Reshaping a nanobody against a bacterial Lcl C-terminal domain

The nanobody covers a patch of strands and loops on a bacterial Lcl C-terminal domain-containing protein. The strands present tyrosines, a tryptophan and an aspartate, while the bordering loops offer a histidine and exposed glycine backbone.

Target sequence: MSSTDTLQQIRFTQTHGGVLTVIDATTGLEWSAQPVARNVSHQDAAIACAGLQLGGHHDWRLPTRQELLSLVDLTRHAPAIDTDAFPNFPSQWFWTSDLCAWSPASAWGVYFGSGDVYDLPRDGGGFALAVRRAGQ

Starting nanobody: QVKLEESGGGLVQAGGSLRLSCAASGSTDSIFAMGWFRQAPGKEREFVADIMLRHDRTYYADSVKGRFTIYRDNYKNTVYLQMNSLKPEDTAVYYCNAKIRTGPDEYWGQGTQVTVSS

Predicted complex (target, then binder):
Amino acid sequence: MSSTDTLQQIRFTQTHGGVLTVIDATTGLEWSAQPVARNVSHQDAAIACAGLQLGGHHDWRLPTRQELLSLVDLTRHAPAIDTDAFPNFPSQWFWTSDLCAWSPASAWGVYFGSGDVYDLPRDGGGFALAVRRAGQ
Amino acid sequence: QVKLEESGGGLVQAGGSLRLSCAASGSTDSIFAMGWFRQAPGKEREFVADIMLRHDRTYYADSVKGRFTIYRDNYKNTVYLQMNSLKPEDTAVYYCNAKIRTGPDEYWGQGTQVTVSS
């Protein structure tokens, strides 16, 4: 190993051969490596995260808008995320736990094609990625 | 539902230009992004460019940056792809794509052939 390799910092650590979770050293968060629900209502997205037992953990939840945006990599597009850490990540809407303040029938979503944020009707469809505090 | 109709494809010499058009019709109120993908024979469909309709922010594949420009007209339901400095490797069927806010569903046009000869 060269001396430059010892100075590198690794942000994302894949667990279980990269098939279960990803730990983000920058935020202290742990993420499901894949969507846990696809094309579901906002409520069903939250239910899917809350019921998840991935990696032996029971404290999974739908991410906040700020948490999900922390995964957005604006140097990439379609998808706007580190695909070495999150392989085969879909360029789709992902629900956040944040409701839209001026439209309670809507919740915020992140579009991982571009990293843009939009208010979406809660009874529409979106994907869910689950998050927890790493090391708990 | 959304229907997409592409036009503007054709045969052009290397170094030339073409402009593709994509008109969306039907239930267009929920469209938040429109763009272009292309597929060469024997290859997988690849992203070319898209535009986010709320703020007109545009994104490009590295292979087309500086040569291709995506934009829309004042009516919001038609997007264009201006393709300049065309190369033989740009030869493909170009597909218009539209994404909607109400789910992961997306819509595709029938495709328009672009052929760039040397």
């Amino acid at each position: 190993m060269s001396s430059t390799d010892t100075l590198q910092q690794i942000r994302f650590t894949q667990t279980h051969g990269g098939v279960l979770t990803v730990i983000d050293a920058t935020t202290g968060l742990e993420w499901s490596a894949q969507p846990v629900a696809r094309n579901v209502s906002h409520q069903d997205a939250a239910i899917a995260c809350a019921g998840l037992q991935l990696g032996g953990h029971h404290d999974w939840r739908l991410p906040t808008r700020q948490e999900l945006l922390s995964l957005v990599d604006l140097t990439r597009h379609a998808p706007a995320i580190d695909t070495d850490a999150f392989p085969n990540f879909p360029s789709q809407w992902f629900w956040t736990s944040d409701l839209c303040a001026w439209s309670p029938a809507s919740a915020w979503g992140v579009y991982f094609g571009s990293g843009d944020v939009y208010d979406l009707p809660r009874d529409g469809g979106g994907f869910a990625l689950a998050v927890r505090r790493a090391g708990q | 539902q959304v229907k997409l109709e592409e036009s503007g494809g054709g045969l052009v010499q290397a170094g030339g230009s073409l402009r593709l058009s994509c008109a969306a019709s039907g239930s267009t109120d929920s469209i938040f992004a429109m763009g272009w993908f292309r597929q060469a024979p024997g290859k997988e469909r690849e992203f070319v460019a898209d535009i986010m309709l709320r703020h007109d922010r545009t994104y490009y594949a590295d292979s087309v940056k500086g040569r291709f420009t995506i934009y829309r007209d004042n009516y919001k339901n038609t997007v264009y792809l201006q393709m300049n400095s065309l190369k033989p490797e740009d030869t493909a069927v170009y597909y218009c794509n539209a994404k909607i806010r109400t789910g992961p569903d997306e819509y595709w046009g029938q495709g328009t052939q672009v052929t760039v000869s040397s």

Numbering runs sequentially along each chain rather than following an antibody scheme. Every structure and every effect on binding described here comes from computation, not experiment. Each round mutates the working design, the best so far, and is compared with it. All mutations are in the nanobody.

1. What do M52L, P104G and D105L do? In CDR2, M52 rests against target S114. In CDR3, P104 touches target N39 and F127, while D105 has no lasting contact. The variant comes out behind in the prediction and is set aside. It has no reliable pose, so contacts cannot explain the result.

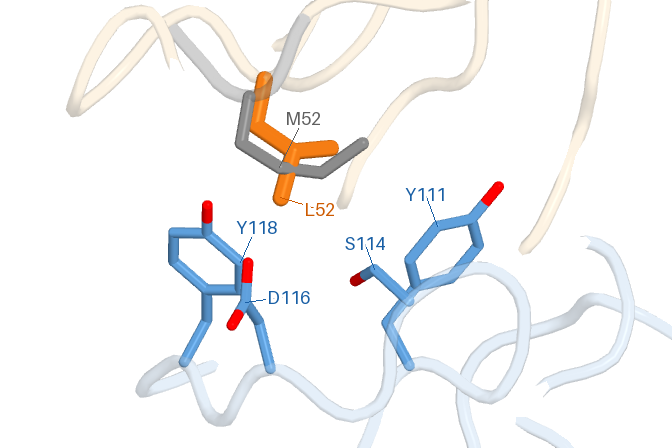
M52L near target Y111, S114 and D116, with the old side chain gray, the new one orange and target residues blue. Only one of the repeated predictions is pictured each time, with dashes for its possible hydrogen bonds; a bond that most other predictions lack is treated as absent in the text.

2. How do H55R, R101F and P104A fare? H55 in CDR2 hydrogen-bonds to target D116, R101 in CDR3 bonds to the target's D119 backbone and touches L120, and P104 meets target N39 and F127. By the model, binding becomes much less likely. The pose is uncertain, though phenylalanine cannot supply arginine's side-chain hydrogen bonds.

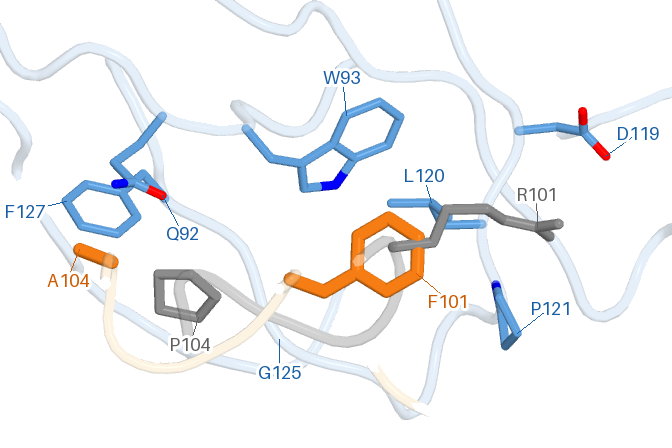
P104A and R101F near target D119, L120 and F127.

3. What about F32Y, D50H and H55K? F32 in CDR1 lies against the target's aromatic W93, Y111 and Y118, while CDR2's D50 and H55 hydrogen-bond to target H77 and D116, respectively. This variant falls far behind in the prediction, with no dependable placement. Altering both polar anchors at once may be costly.

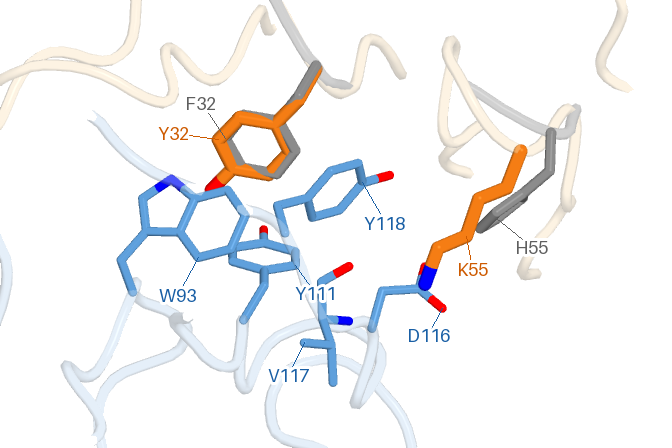
F32Y and H55K, laid onto the earlier pose, near target W93, Y111 and D116.

4. Where do M52L, R101W and P104G lead? The original residues contact target S114, D119 and L120, and N39 and F127, respectively. The model finds the variant far less likely to bind and cannot place it confidently. It differs from round 1 only in having W101 and keeping D105, so one or both presumably account for the larger drop.

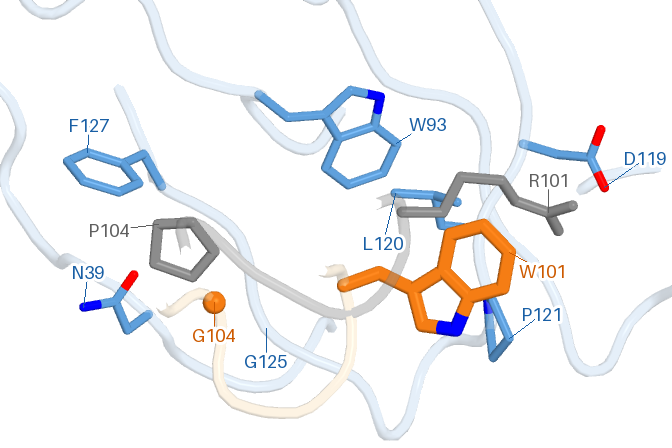
R101W and P104G near target N39, L120 and F127.

5. What follows from F32Y, M52N and H55R? These positions meet the target's aromatic cluster, S114 and D116, respectively. The prediction puts the variant well behind, without a trustworthy pose. All three variants with arginine or lysine at 55 fare badly, hinting that a long positive side chain is no substitute for histidine, even beside an aspartate.

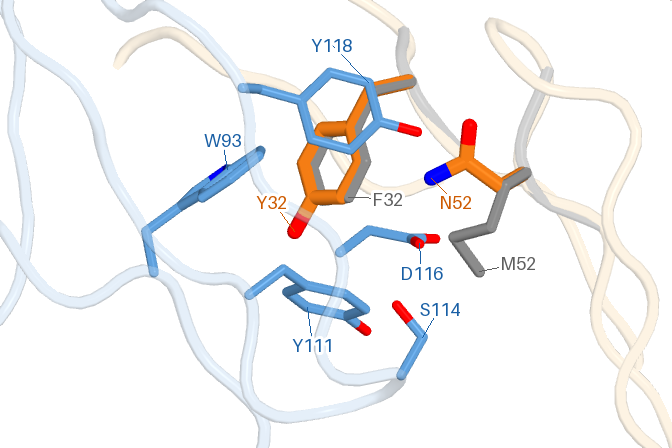
F32Y and M52N, laid onto the earlier pose, near target Y111, S114 and Y118.

6. What happens with A33V, R101Y and D105L? A33 in CDR1 and D105 have no steady partners, while R101 reaches target D119 and L120. The variant comes out ahead in the prediction and becomes the working design. V33 now touches target Y111, and L105 meets target N39 and F127. Y101 lies against target L120 and P121 and bonds backbone to backbone with G125. The added nonpolar packing plausibly outweighs three lost links: M52 to target S114, H55 to D116 and T102 to G125.

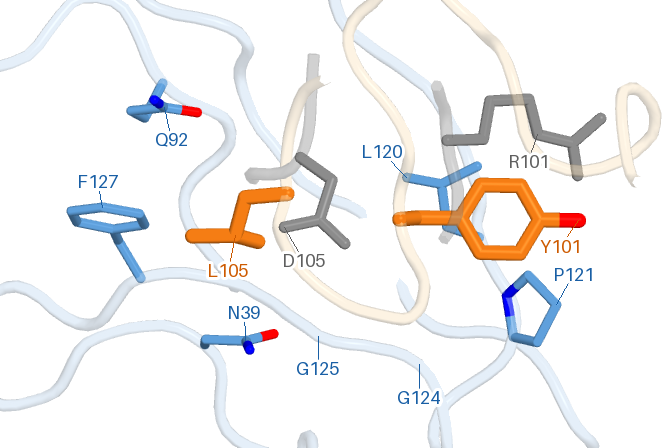
R101Y and D105L near target N39, L120, P121, G125 and F127.

7. How does the model treat D50L, R57S and Y59R in CDR2? D50 now grazes target Y111, R57 forms a salt bridge with target D116, and Y59 rests on target H77. It rates the variant much less likely to bind. No clear pose emerges, but losing both a charge pair and a ring against H77 could contribute.

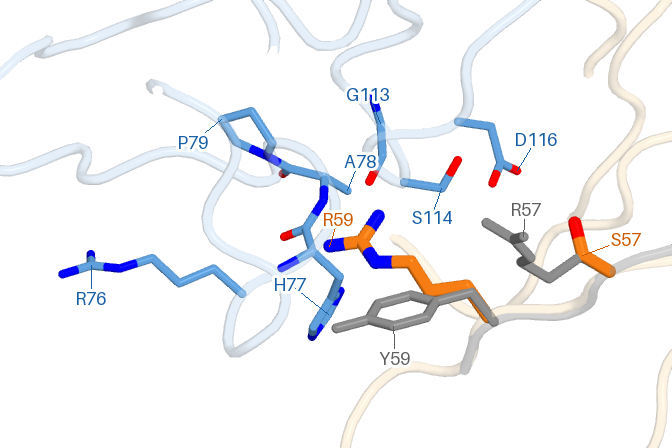
Y59R and R57S, laid onto the earlier pose, near target H77 and D116.

8. What comes of F32Y, Y101S and G103I? F32 sits in the target's aromatic cluster, Y101 meets target L120, P121 and G125, and G103 makes a backbone hydrogen bond to target N39. The prediction places the variant behind. Y32 trades target W93 for L120, and S101 loses P121 but keeps its other partners. I103 touches N39 without the hydrogen bond, and L105 gains target G125. Reduced aromatic packing may be part of the cost.

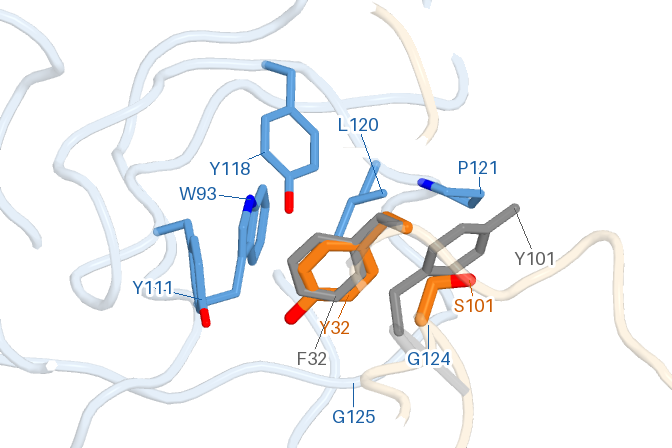
F32Y and Y101S near target W93, Y111, L120 and P121.

9. And R57H, Y101V and G103S? R57 pairs with target D116, Y101 contacts target L120, P121 and G125, and G103 bonds to target N39. Binding is far less likely, by the model. With the pose unresolved, one can only suspect that CDR3 misses its ring and its flexible glycine.

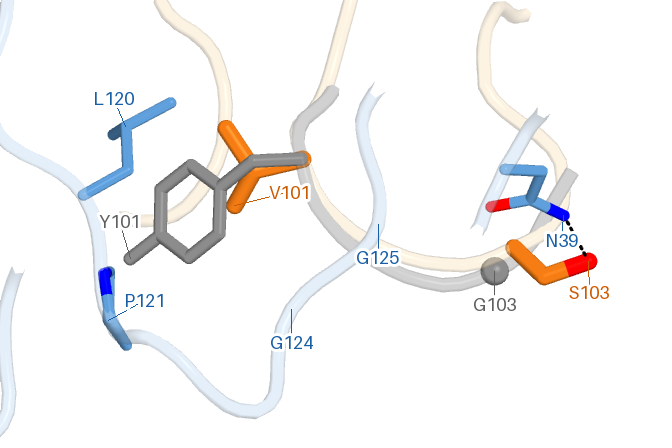
Y101V and G103S near target N39, L120 and G125.

10. What is the effect of R54G, R57K and L105K? R54 in CDR2 leans on target Y118 and pairs with D119, R57 pairs with target D116, and L105 covers target N39 and F127. The variant lands far behind in the prediction, with no settled pose. Glycine removes both of R54's side-chain interactions, and lysine may suit F127's nonpolar ring poorly.

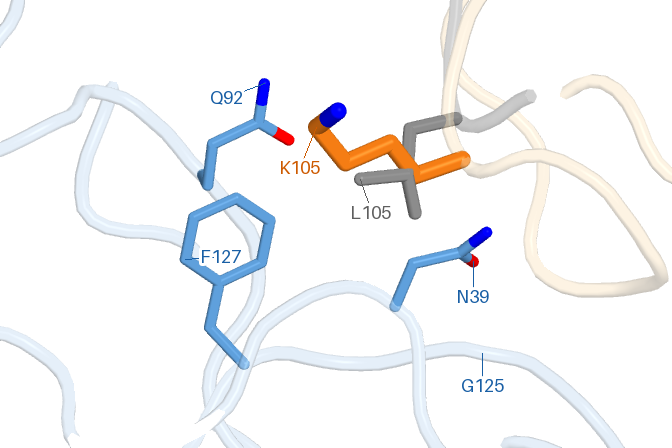
L105K near target N39 and F127.

11. How do V33L, R57A and T102Y play out? V33 touches target Y111, R57 bridges to target D116, and T102 in CDR3 only brushes target G124 and G125. By the model, this variant is much less likely to bind. Larger side chains at 33 and 102 might crowd the interface, but no reliable pose confirms that.

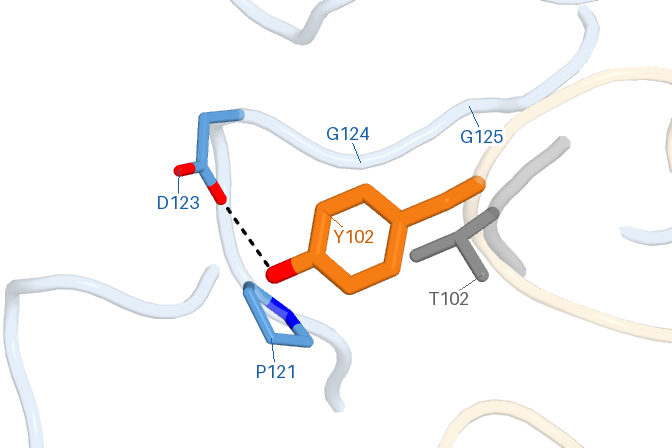
T102Y near target P121, G124 and G125.

12. What changes with M52L, Y101F and L105D? M52 now touches target Y111, Y101 meets target L120, P121 and G125, and L105 lies on target N39 and F127. The variant comes out behind in the prediction. L52 shifts to target D116, F101 shifts to target Y118, and D105 finds no steady partner. Undoing much of round 6's packing is a likely cause.

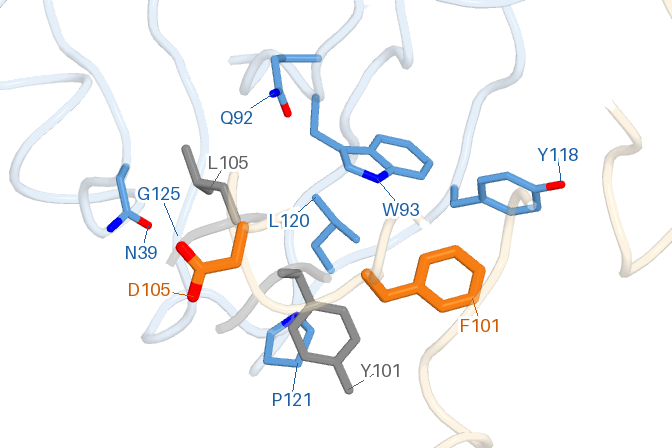
Y101F and L105D near target N39, Y118 and L120.

13. Where do D29F, D56G and R57K leave the design? D29 in CDR1 and D56 in CDR2 have no lasting contacts, while R57 holds its salt bridge with target D116. The model finds the variant more likely to bind, and all three mutations carry forward. None of the new residues steadily touches the target. However, H55 regains target D116, M52 regains S114 and D50 meets H77, while R54 loses its D119 salt bridge and Y101 its G125 bond. The benefit seems indirect, perhaps a resettling of CDR2, and R57's salt bridge appears dispensable here.

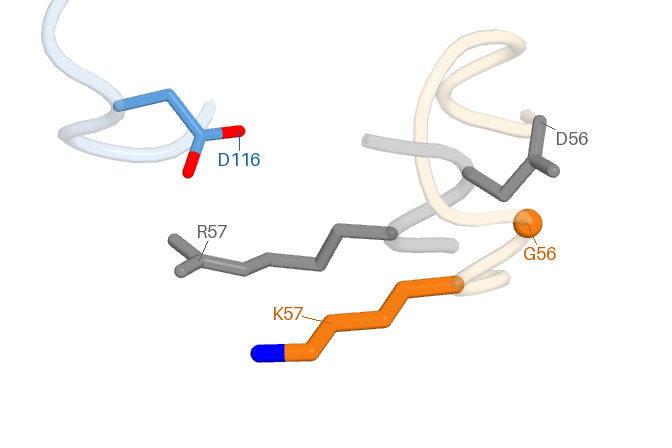
R57K and D56G near target D116.

14. What do T102R, P104G and E106D bring to CDR3? T102 has no steady contact, P104 grazes target N39, and E106 grazes target Q92. The variant moves ahead in the prediction and becomes the working design. R102 rests on target G125, while G104's backbone and D106 both hydrogen-bond to target Q92. Backbone bonds also form from I100 to target W93 and from G103 to G125, though V33 loses target Y111, K99 loses S91 and L105 loses N39. Glycine may let the loop reach these bonds, but rounds 1 and 4 suggest its value depends on the surrounding sequence.

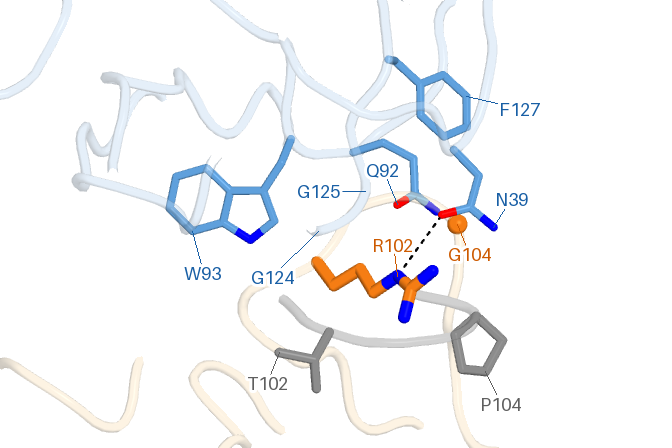
T102R and P104G near target Q92, W93 and G125.

15. What results from F32I, R102K and G103E? F32 packs against target W93 and Y111, R102 rests on target G125, and G103 bonds to that same glycine's backbone. The variant trails far behind in the prediction and is set aside. Its pose is uncertain, but removing a ring and restricting the loop could both hurt.

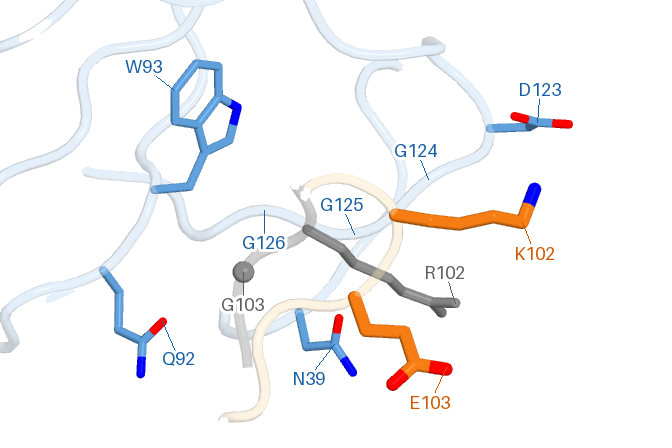
R102K and G103E near target W93, G124 and G125.

The best design is that of round 14, carrying D29F, A33V, D56G, R57K, R101Y, T102R, P104G, D105L and E106D. It comes out far ahead of the start in the prediction, with a moderately confident interface.

Final nanobody: QVKLEESGGGLVQAGGSLRLSCAASGSTFSIFVMGWFRQAPGKEREFVADIMLRHGKTYYADSVKGRFTIYRDNYKNTVYLQMNSLKPEDTAVYYCNAKIYRGGLDYWGQGTQVTVSS

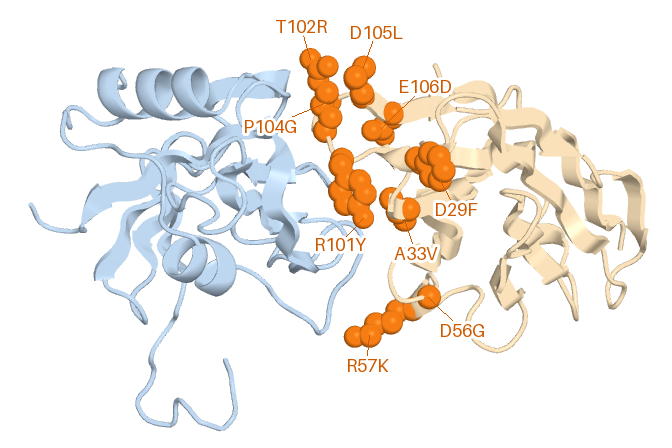
The final complex, with the target pale blue, the nanobody pale orange and side chains differing from the start as orange spheres.

What does this target want from a binder? Since mutations always come in threes, lessons about single positions remain inferences. The predictions favor rings and long side chains over the target's W93, Y111, Y118 and L120, supplied by the nanobody's F32, Y101, M52, R54 and K99. Target H77 suits aromatic F47 and Y59 together with a hydrogen bond from D50, and target D116 suits H55. In CDR3, they favor backbone bonds from I100 to target W93, with flexible G103 and G104 reaching target G125 and Q92, backed by R102 and a short acidic D106. They lean against replacing F32 or Y101, adding a side chain at 103, putting arginine or lysine at 55, and exchanging L105 for a charged residue.